Side-chain swaps in a nanobody against a bacterial metallopeptidase family protein

Target, a bacterial metallopeptidase family protein: MTPEEFEKLVGKAVKSLPKFFKSKMQNVIVVIAEAPDRAQLRRFGRNLLGLYEGVPLLDRGAGYSGAMPDKITIFKNNIEERCSGVDEIEAEVRHVVMHEIAHHFGIDDDELHQKGLY

Starting binder, a 125-residue nanobody: QVQLVESGGGLVQAGGSLRLSCAASGFTSSDYAAAWFRRAPGKEREFVAAISAGVNVGYYADSVKGRFTISRDHAKNTVSLQMNSLRPEDTAVYYCAAAPDDPEDPRDQEGYSYWGQGTRVTVSA

Predicted complex (target, then binder):
Amino acid sequence: MTPEEFEKLVGKAVKSLPKFFKSKMQNVIVVIAEAPDRAQLRRFGRNLLGLYEGVPLLDRGAGYSGAMPDKITIFKNNIEERCSGVDEIEAEVRHVVMHEIAHHFGIDDDELHQKGLY
Amino acid sequence: QVQLVESGGGLVQAGGSLRLSCAASGFTSSDYAAAWFRRAPGKEREFVAAISAGVNVGYYADSVKGRFTISRDHAKNTVSLQMNSLRPEDTAVYYCAAAPDDPEDPRDQEGYSYWGQGTRVTVSA
């Protein structure tokens, strides 16, 4: 799909997340990349669907006055390669975002299952 | 009476960083859609970055991806643009824009109902 169509689909998927996950995302931004960059490929490999990153303090400039959000990157090309059509892409984006949040906050599969989120 | 007030502009050397801030008032909630646009001298206003209403999905122009980060602080009712690895071509007046609901196209300036007066950013070589 076009980048614009994918962006709209990601927005729809994130808005449809359970309240539990949305409450964890107040200081997290979701962004879209076509593919992993060179540094990401070297560290994490080619098949990344999503990646959670904290923003380090060392990236701040002289005029910095507040904290930067953590970031979840959704990798468009890798997600599209795994999916057949719009509904599967939307579901995969939801799954990727939930997985990255769960992993970052130490929420294992048993806890997700108990909350009915799995 | 929605009002948007930008701050944080200034002069910075290439490779440096600046953080722009947009203080919003008059919205019924802090979950409005917001964006940054810029106008360089002699050019049309162009999209820089946007953040969705209600959730934090970020959108970026290709020229700023990886260097700029848009974010929201609900407690302060502000939207910010962290600009890293600045280049002389980033020199422009930067405008904050907002809408109560997500625009159909977050990159389209016609989708935003409210605008600030702009803050000037100058990046020297």

The site on the target comprised a helical surface including Glu7, Val14, Lys15 and Lys22, a strand from Ile29 to Ile32, and loops around Gln26 and Met68. In the starting binder, CDR2 lay against the strand and helical surface, CDR3 supplied salt bridges, and framework residues met the Met68 loop. Numbering is sequential along each chain and follows no antibody scheme.

All structures and binding effects described here were computed, not measured. Each variant was made from the best design so far, called the template.

Variant 1. Y59R left the binder's predicted hold on the target about as it was. In CDR2, Tyr59 had rested against target Glu7, whereas arginine only grazed Glu7 and Gly11. Placing a positive charge near the glutamate produced no salt bridge, and the starting design remained the template.

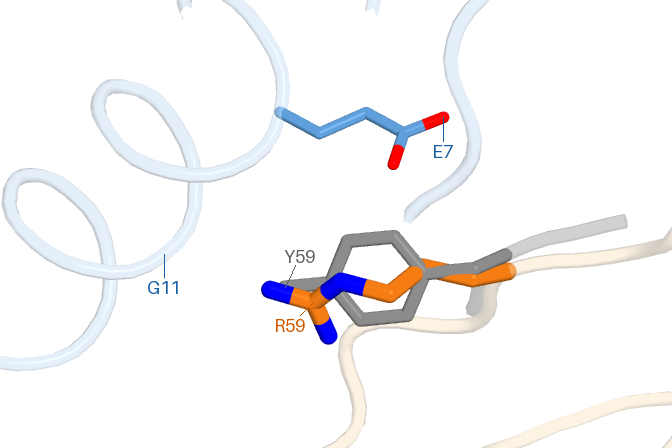
Y59R beside target Glu7 and Gly11, with the old side chain in gray, the new one in orange and target residues in blue. In every panel, a dashed line is a polar contact in that particular model; the text counts only contacts that most of the models share.

Variant 2. Bearing the N56F swap, the binder was predicted to bind less strongly. Asn56 in CDR2 had hydrogen-bonded to the backbone of target Met25, Gln26 and Val28, while its own backbone paired with Val30. Phenylalanine gave no reliable placement, so its contacts could not be read. Its ring is bulky and lacks the amide's hydrogen-bonding groups, which probably accounted for the loss. Asn56 stayed.

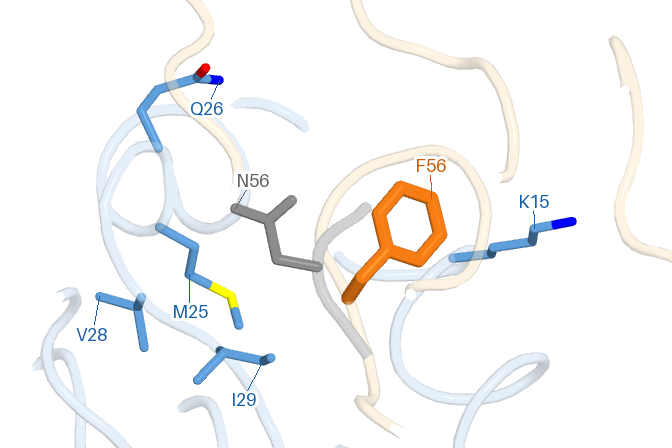
N56F with target Lys15, Met25, Gln26, Val28 and Ile29.

Variant 3. After G54E, predicted binding of the target improved. Gly54 in CDR2 had made no lasting contact, whereas glutamate reached target Lys22 and formed a salt bridge. The new charge pair apparently outweighed the loss of a hydrogen bond from binder Arg19 to the backbone of target Ala67. G54E was carried into the template.

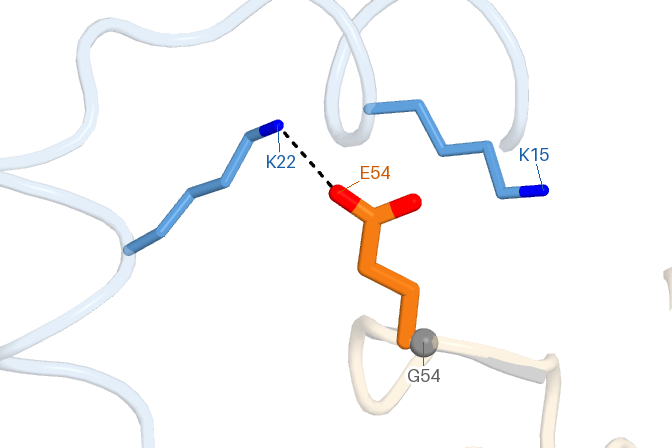
G54E with target Lys15 and Lys22.

Variant 4. Note on A99N: computed binding stayed about level. Neither alanine nor asparagine at this CDR3 position made steady contact with the target, so the added amide had no evident partner there. Binder Asn56 lost its packing against target Ile29, at little apparent cost. The swap was not kept.

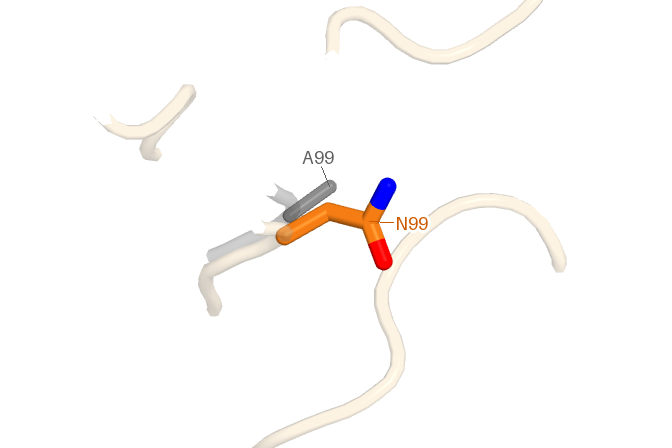
A99N, with no target residue near enough to be drawn.

Variant 5. The A53S variant's affinity was estimated to be close to that of the template. Ala53 in CDR2 had only brushed target Lys15, and serine formed a hydrogen bond to it. However, neighbouring binder Glu54 lost its salt bridge with target Lys22. One polar contact seemed to have been traded for another, and the template kept Ala53.

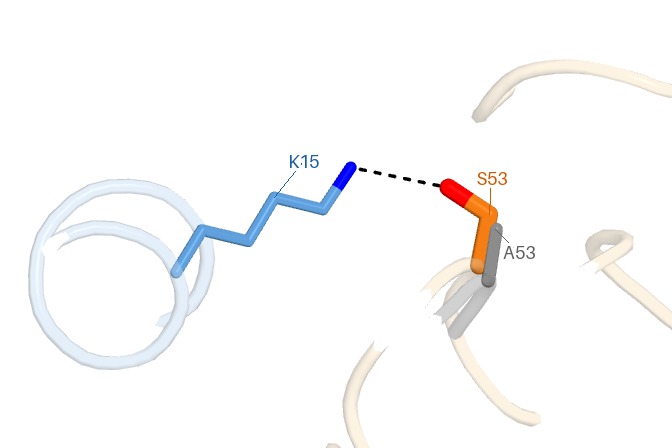
A53S beside target Lys15.

Variant 6. G58P left the modelled hold on the target far looser than the template's. Gly58 in CDR2 had made a main-chain hydrogen bond with Val30 in the target strand. No dependable binding geometry emerged with proline. It has no backbone NH and its ring restricts the chain's shape, either of which could have disrupted pairing with the strand. The swap was dropped.

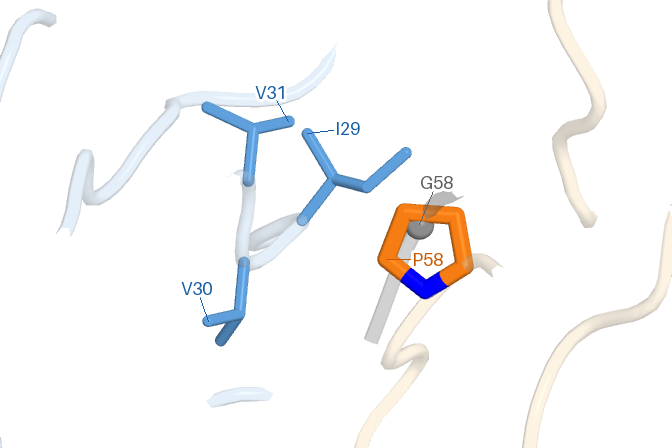
G58P with target Ile29, Val30 and Val31.

Variant 7. With the I51H swap, the binder was predicted to bind much less strongly. Ile51 in CDR2 had made only glancing contact with target Ile29, and the histidine variant could not be placed with confidence. So small a contact did not explain so large a loss. Isoleucine may have supported the shape of CDR2 in a way that a polar ring could not. Ile51 was retained.

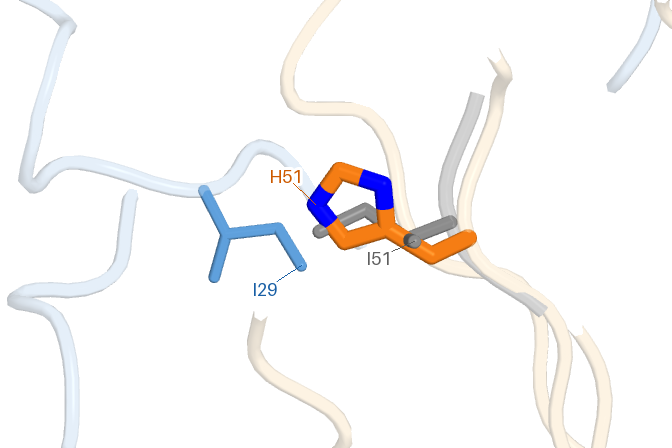
I51H beside target Ile29.

Variant 8. Modelled binding after E104D remained comparable to the template's. Both glutamate and the shorter aspartate at this CDR3 position lay at the fringe of target Lys8. With the charge preserved and the contact marginal, side-chain length seemed to matter little. The template was unchanged.

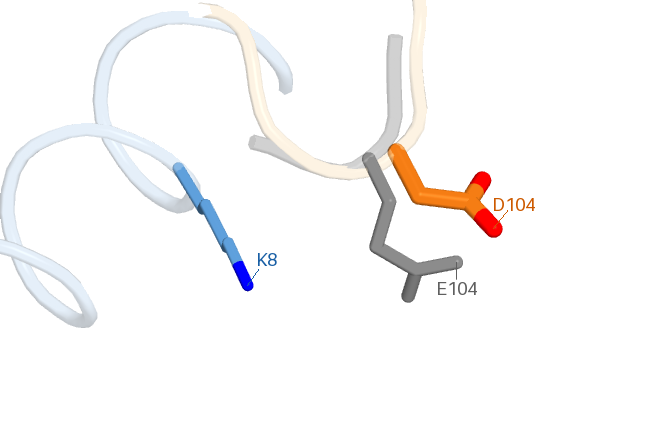
E104D beside target Lys8.

Variant 9. Note on V55A: predicted binding went up. Val55 in CDR2 had packed against target Val14, Lys15 and Lys22, while alanine sat against Gly11 and Val14. Elsewhere, binder Glu54 gained packing with target Lys15, and framework His74 gained a hydrogen bond to the backbone of target Gln26. Binder Val57 shifted from target Val14 to Val30, and binder Asn56 lost its packing with target Ile29. The smaller side chain may have let the loop settle more snugly against the helix. V55A joined G54E in the template.

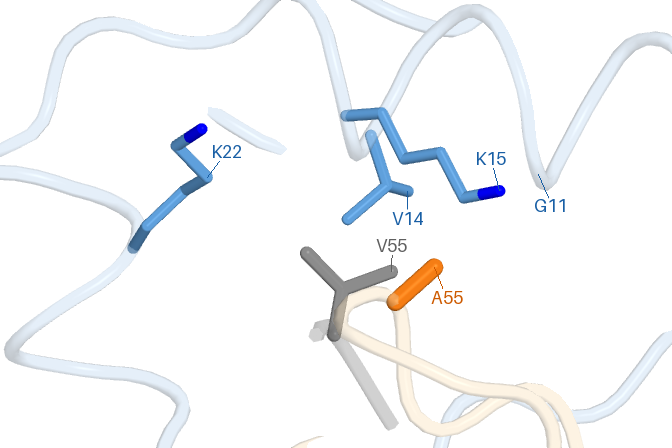
V55A with target Gly11, Val14, Lys15 and Lys22.

Variant 10. The R107H variant's affinity was estimated to be far below the template's. Arg107 in CDR3 had formed a salt bridge with target Glu7, whereas histidine, shorter and mostly neutral, made only a hydrogen bond. Binder Glu54 also lost its packing with target Lys15, and binder His74 its bond to target Gln26. New packing of binder Val57 against target Val14 and binder Asp105 against target Lys8 did not compensate, suggesting that the charge pair was an important anchor. Arg107 stayed.

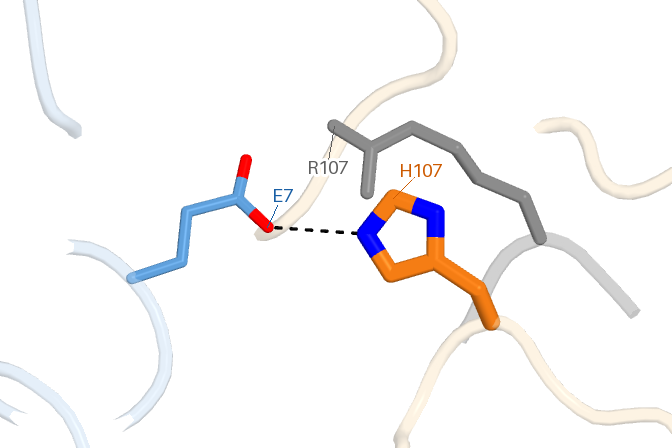
R107H beside target Glu7.

Variant 11. V57L made the binder's predicted hold tighter than the template's. Val57 in CDR2 had rested on target Val30 alone. Leucine kept that contact and extended to Glu7, Val10 and Ile32, spanning the target's helix and strand. The longer aliphatic side chain probably filled the largely hydrophobic space between them more completely. V57L was carried forward with G54E and V55A.

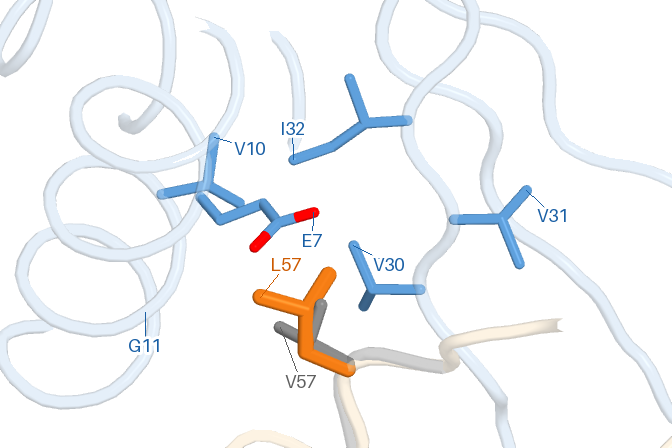
V57L with target Glu7, Val10, Gly11, Val30, Val31 and Ile32.

Variant 12. Carrying D102Y, the binder was predicted to bind far less strongly. Asp102 in CDR3 had formed a salt bridge with target Lys15, and the tyrosine variant yielded no trustworthy arrangement. Losing the negative charge was a plausible cause, although crowding by the ring could also have contributed. The template kept Asp102.

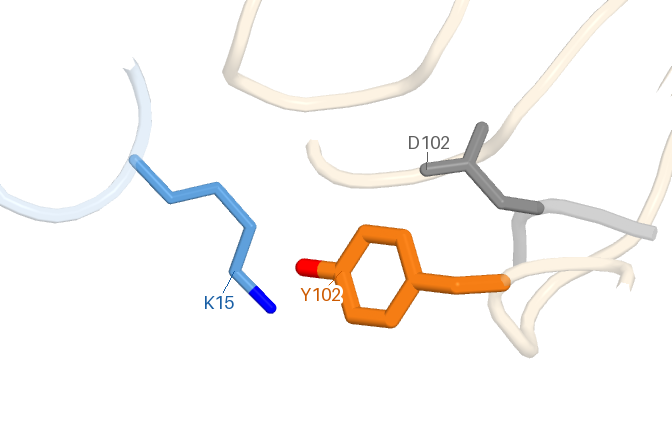
D102Y beside target Lys15.

Variant 13. Computed binding of the target improved after G58A. Alanine preserved the main-chain hydrogen bond that glycine had made from CDR2 to target Val30. Framework Thr69 gained packing with target Met68, while binder Ile51 lost its contact with target Ile29. These shifts did not clearly explain the gain. Alanine may have steadied the backbone while retaining the NH that proline lacked. G58A entered the template.

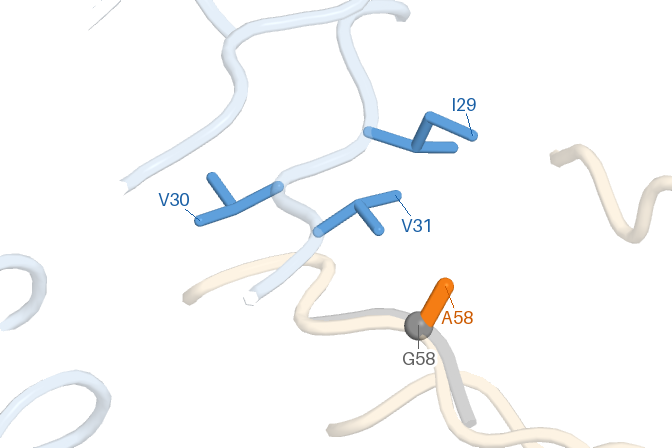
G58A with target Ile29, Val30 and Val31.

Variant 14. Note on N56L: predicted binding went down sharply. In the template, binder Asn56 still bonded to the backbone of target Met25, Gln26, Val28 and Val30. Leucine could not be positioned reliably. Because it is close to asparagine in size but nonpolar, the result pointed to lost hydrogen bonding more than to bulk. The swap was discarded.

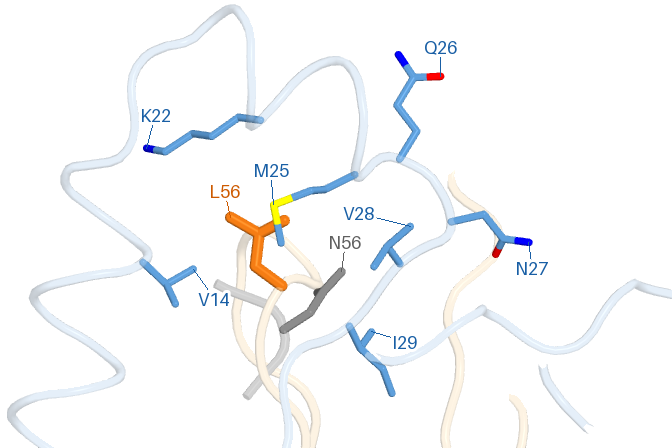
N56L with target Val14, Lys22 and Met25 through Ile29.

Variant 15. The N56V variant's affinity was estimated to be much lower than the template's. Valine removed the same CDR2 amide from beside the target backbone and likewise left the binding geometry uncertain. Large, medium and small hydrophobic side chains had all fared worse here, consistent with a need for a polar partner to that backbone. Asn56 was retained.

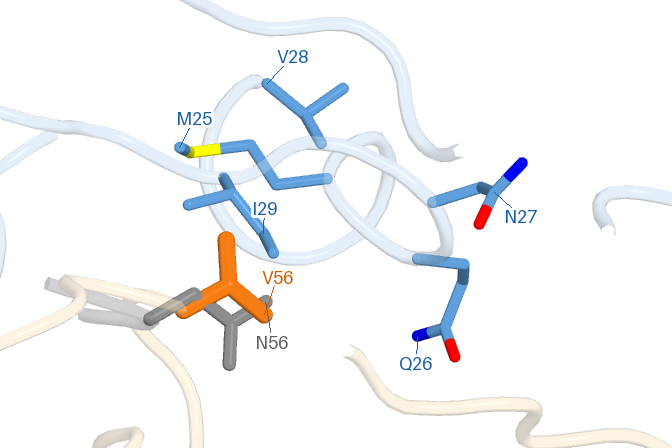
N56V with target Met25 through Ile29.

Variant 16. L57Y left the modelled hold on the target far looser than the template's. Leu57 in CDR2 had nestled among target Glu7, Val10, Val30 and Ile32, whereas tyrosine gave no convincing fit. Since leucine had improved on valine, the space seemed to accept a somewhat longer aliphatic chain but not a large, rigid ring with a polar tip. Leu57 stayed.

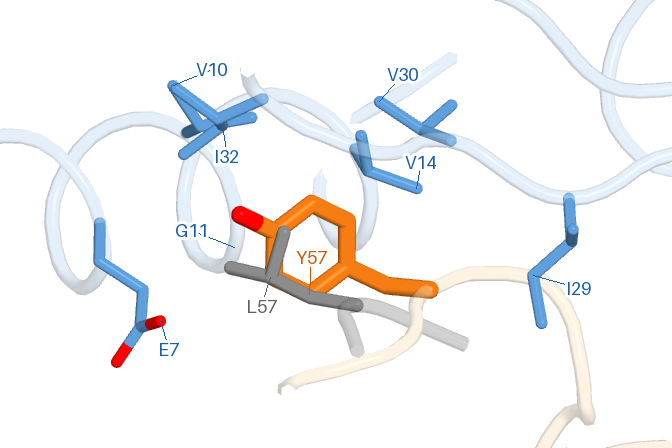
L57Y with target residues including Glu7, Val10, Val14, Val30 and Ile32.

The best design overall carried G54E, V55A, V57L and G58A: QVQLVESGGGLVQAGGSLRLSCAASGFTSSDYAAAWFRRAPGKEREFVAAISAEANLAYYADSVKGRFTISRDHAKNTVSLQMNSLRPEDTAVYYCAAAPDDPEDPRDQEGYSYWGQGTRVTVSA

Its predicted binding was far better than that of the starting design, and its interface was modelled with moderate confidence. All the retained swaps lay in CDR2.

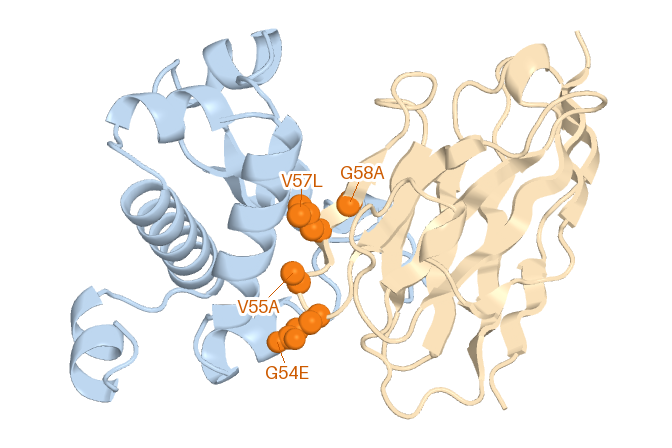
The whole final complex, with the target in pale blue, the binder in pale orange and side chains that differ from the start as orange spheres.

Against this target, the predictions favored a closely fitted CDR2. Binder Asn56 supplied an amide for the backbone of target Met25, Gln26 and Val28, and the main chain at binder positions 56 and 58 paired with target Val30. Alanine was the preferred side chain of those tried at 55 and 58, while leucine at 57 suited the hydrophobic patch of target Val10, Val30 and Ile32.

Around this core, the predictions favored complementary charges: binder Glu54 with target Lys22, binder Asp102 with target Lys15, and binder Arg107 with target Glu7. Binder Glu104 also paired with target Lys8 in the final model, though aspartate had served about equally in an earlier template. Framework Arg19, Thr69, Ser71 and Gln82 met the target's Ala67 to Pro69 loop, and framework His74 met target Gln26 and Asn27, but no swap tested their importance.

The binder changes to avoid, by these predictions, were hydrophobic replacements for Asn56, proline at 58, tyrosine at 57, histidine at 51, and swaps that gave up the salt bridges at 102 or 107. Adding polar or charged groups at 53, 59 or 99 brought no clear predicted benefit.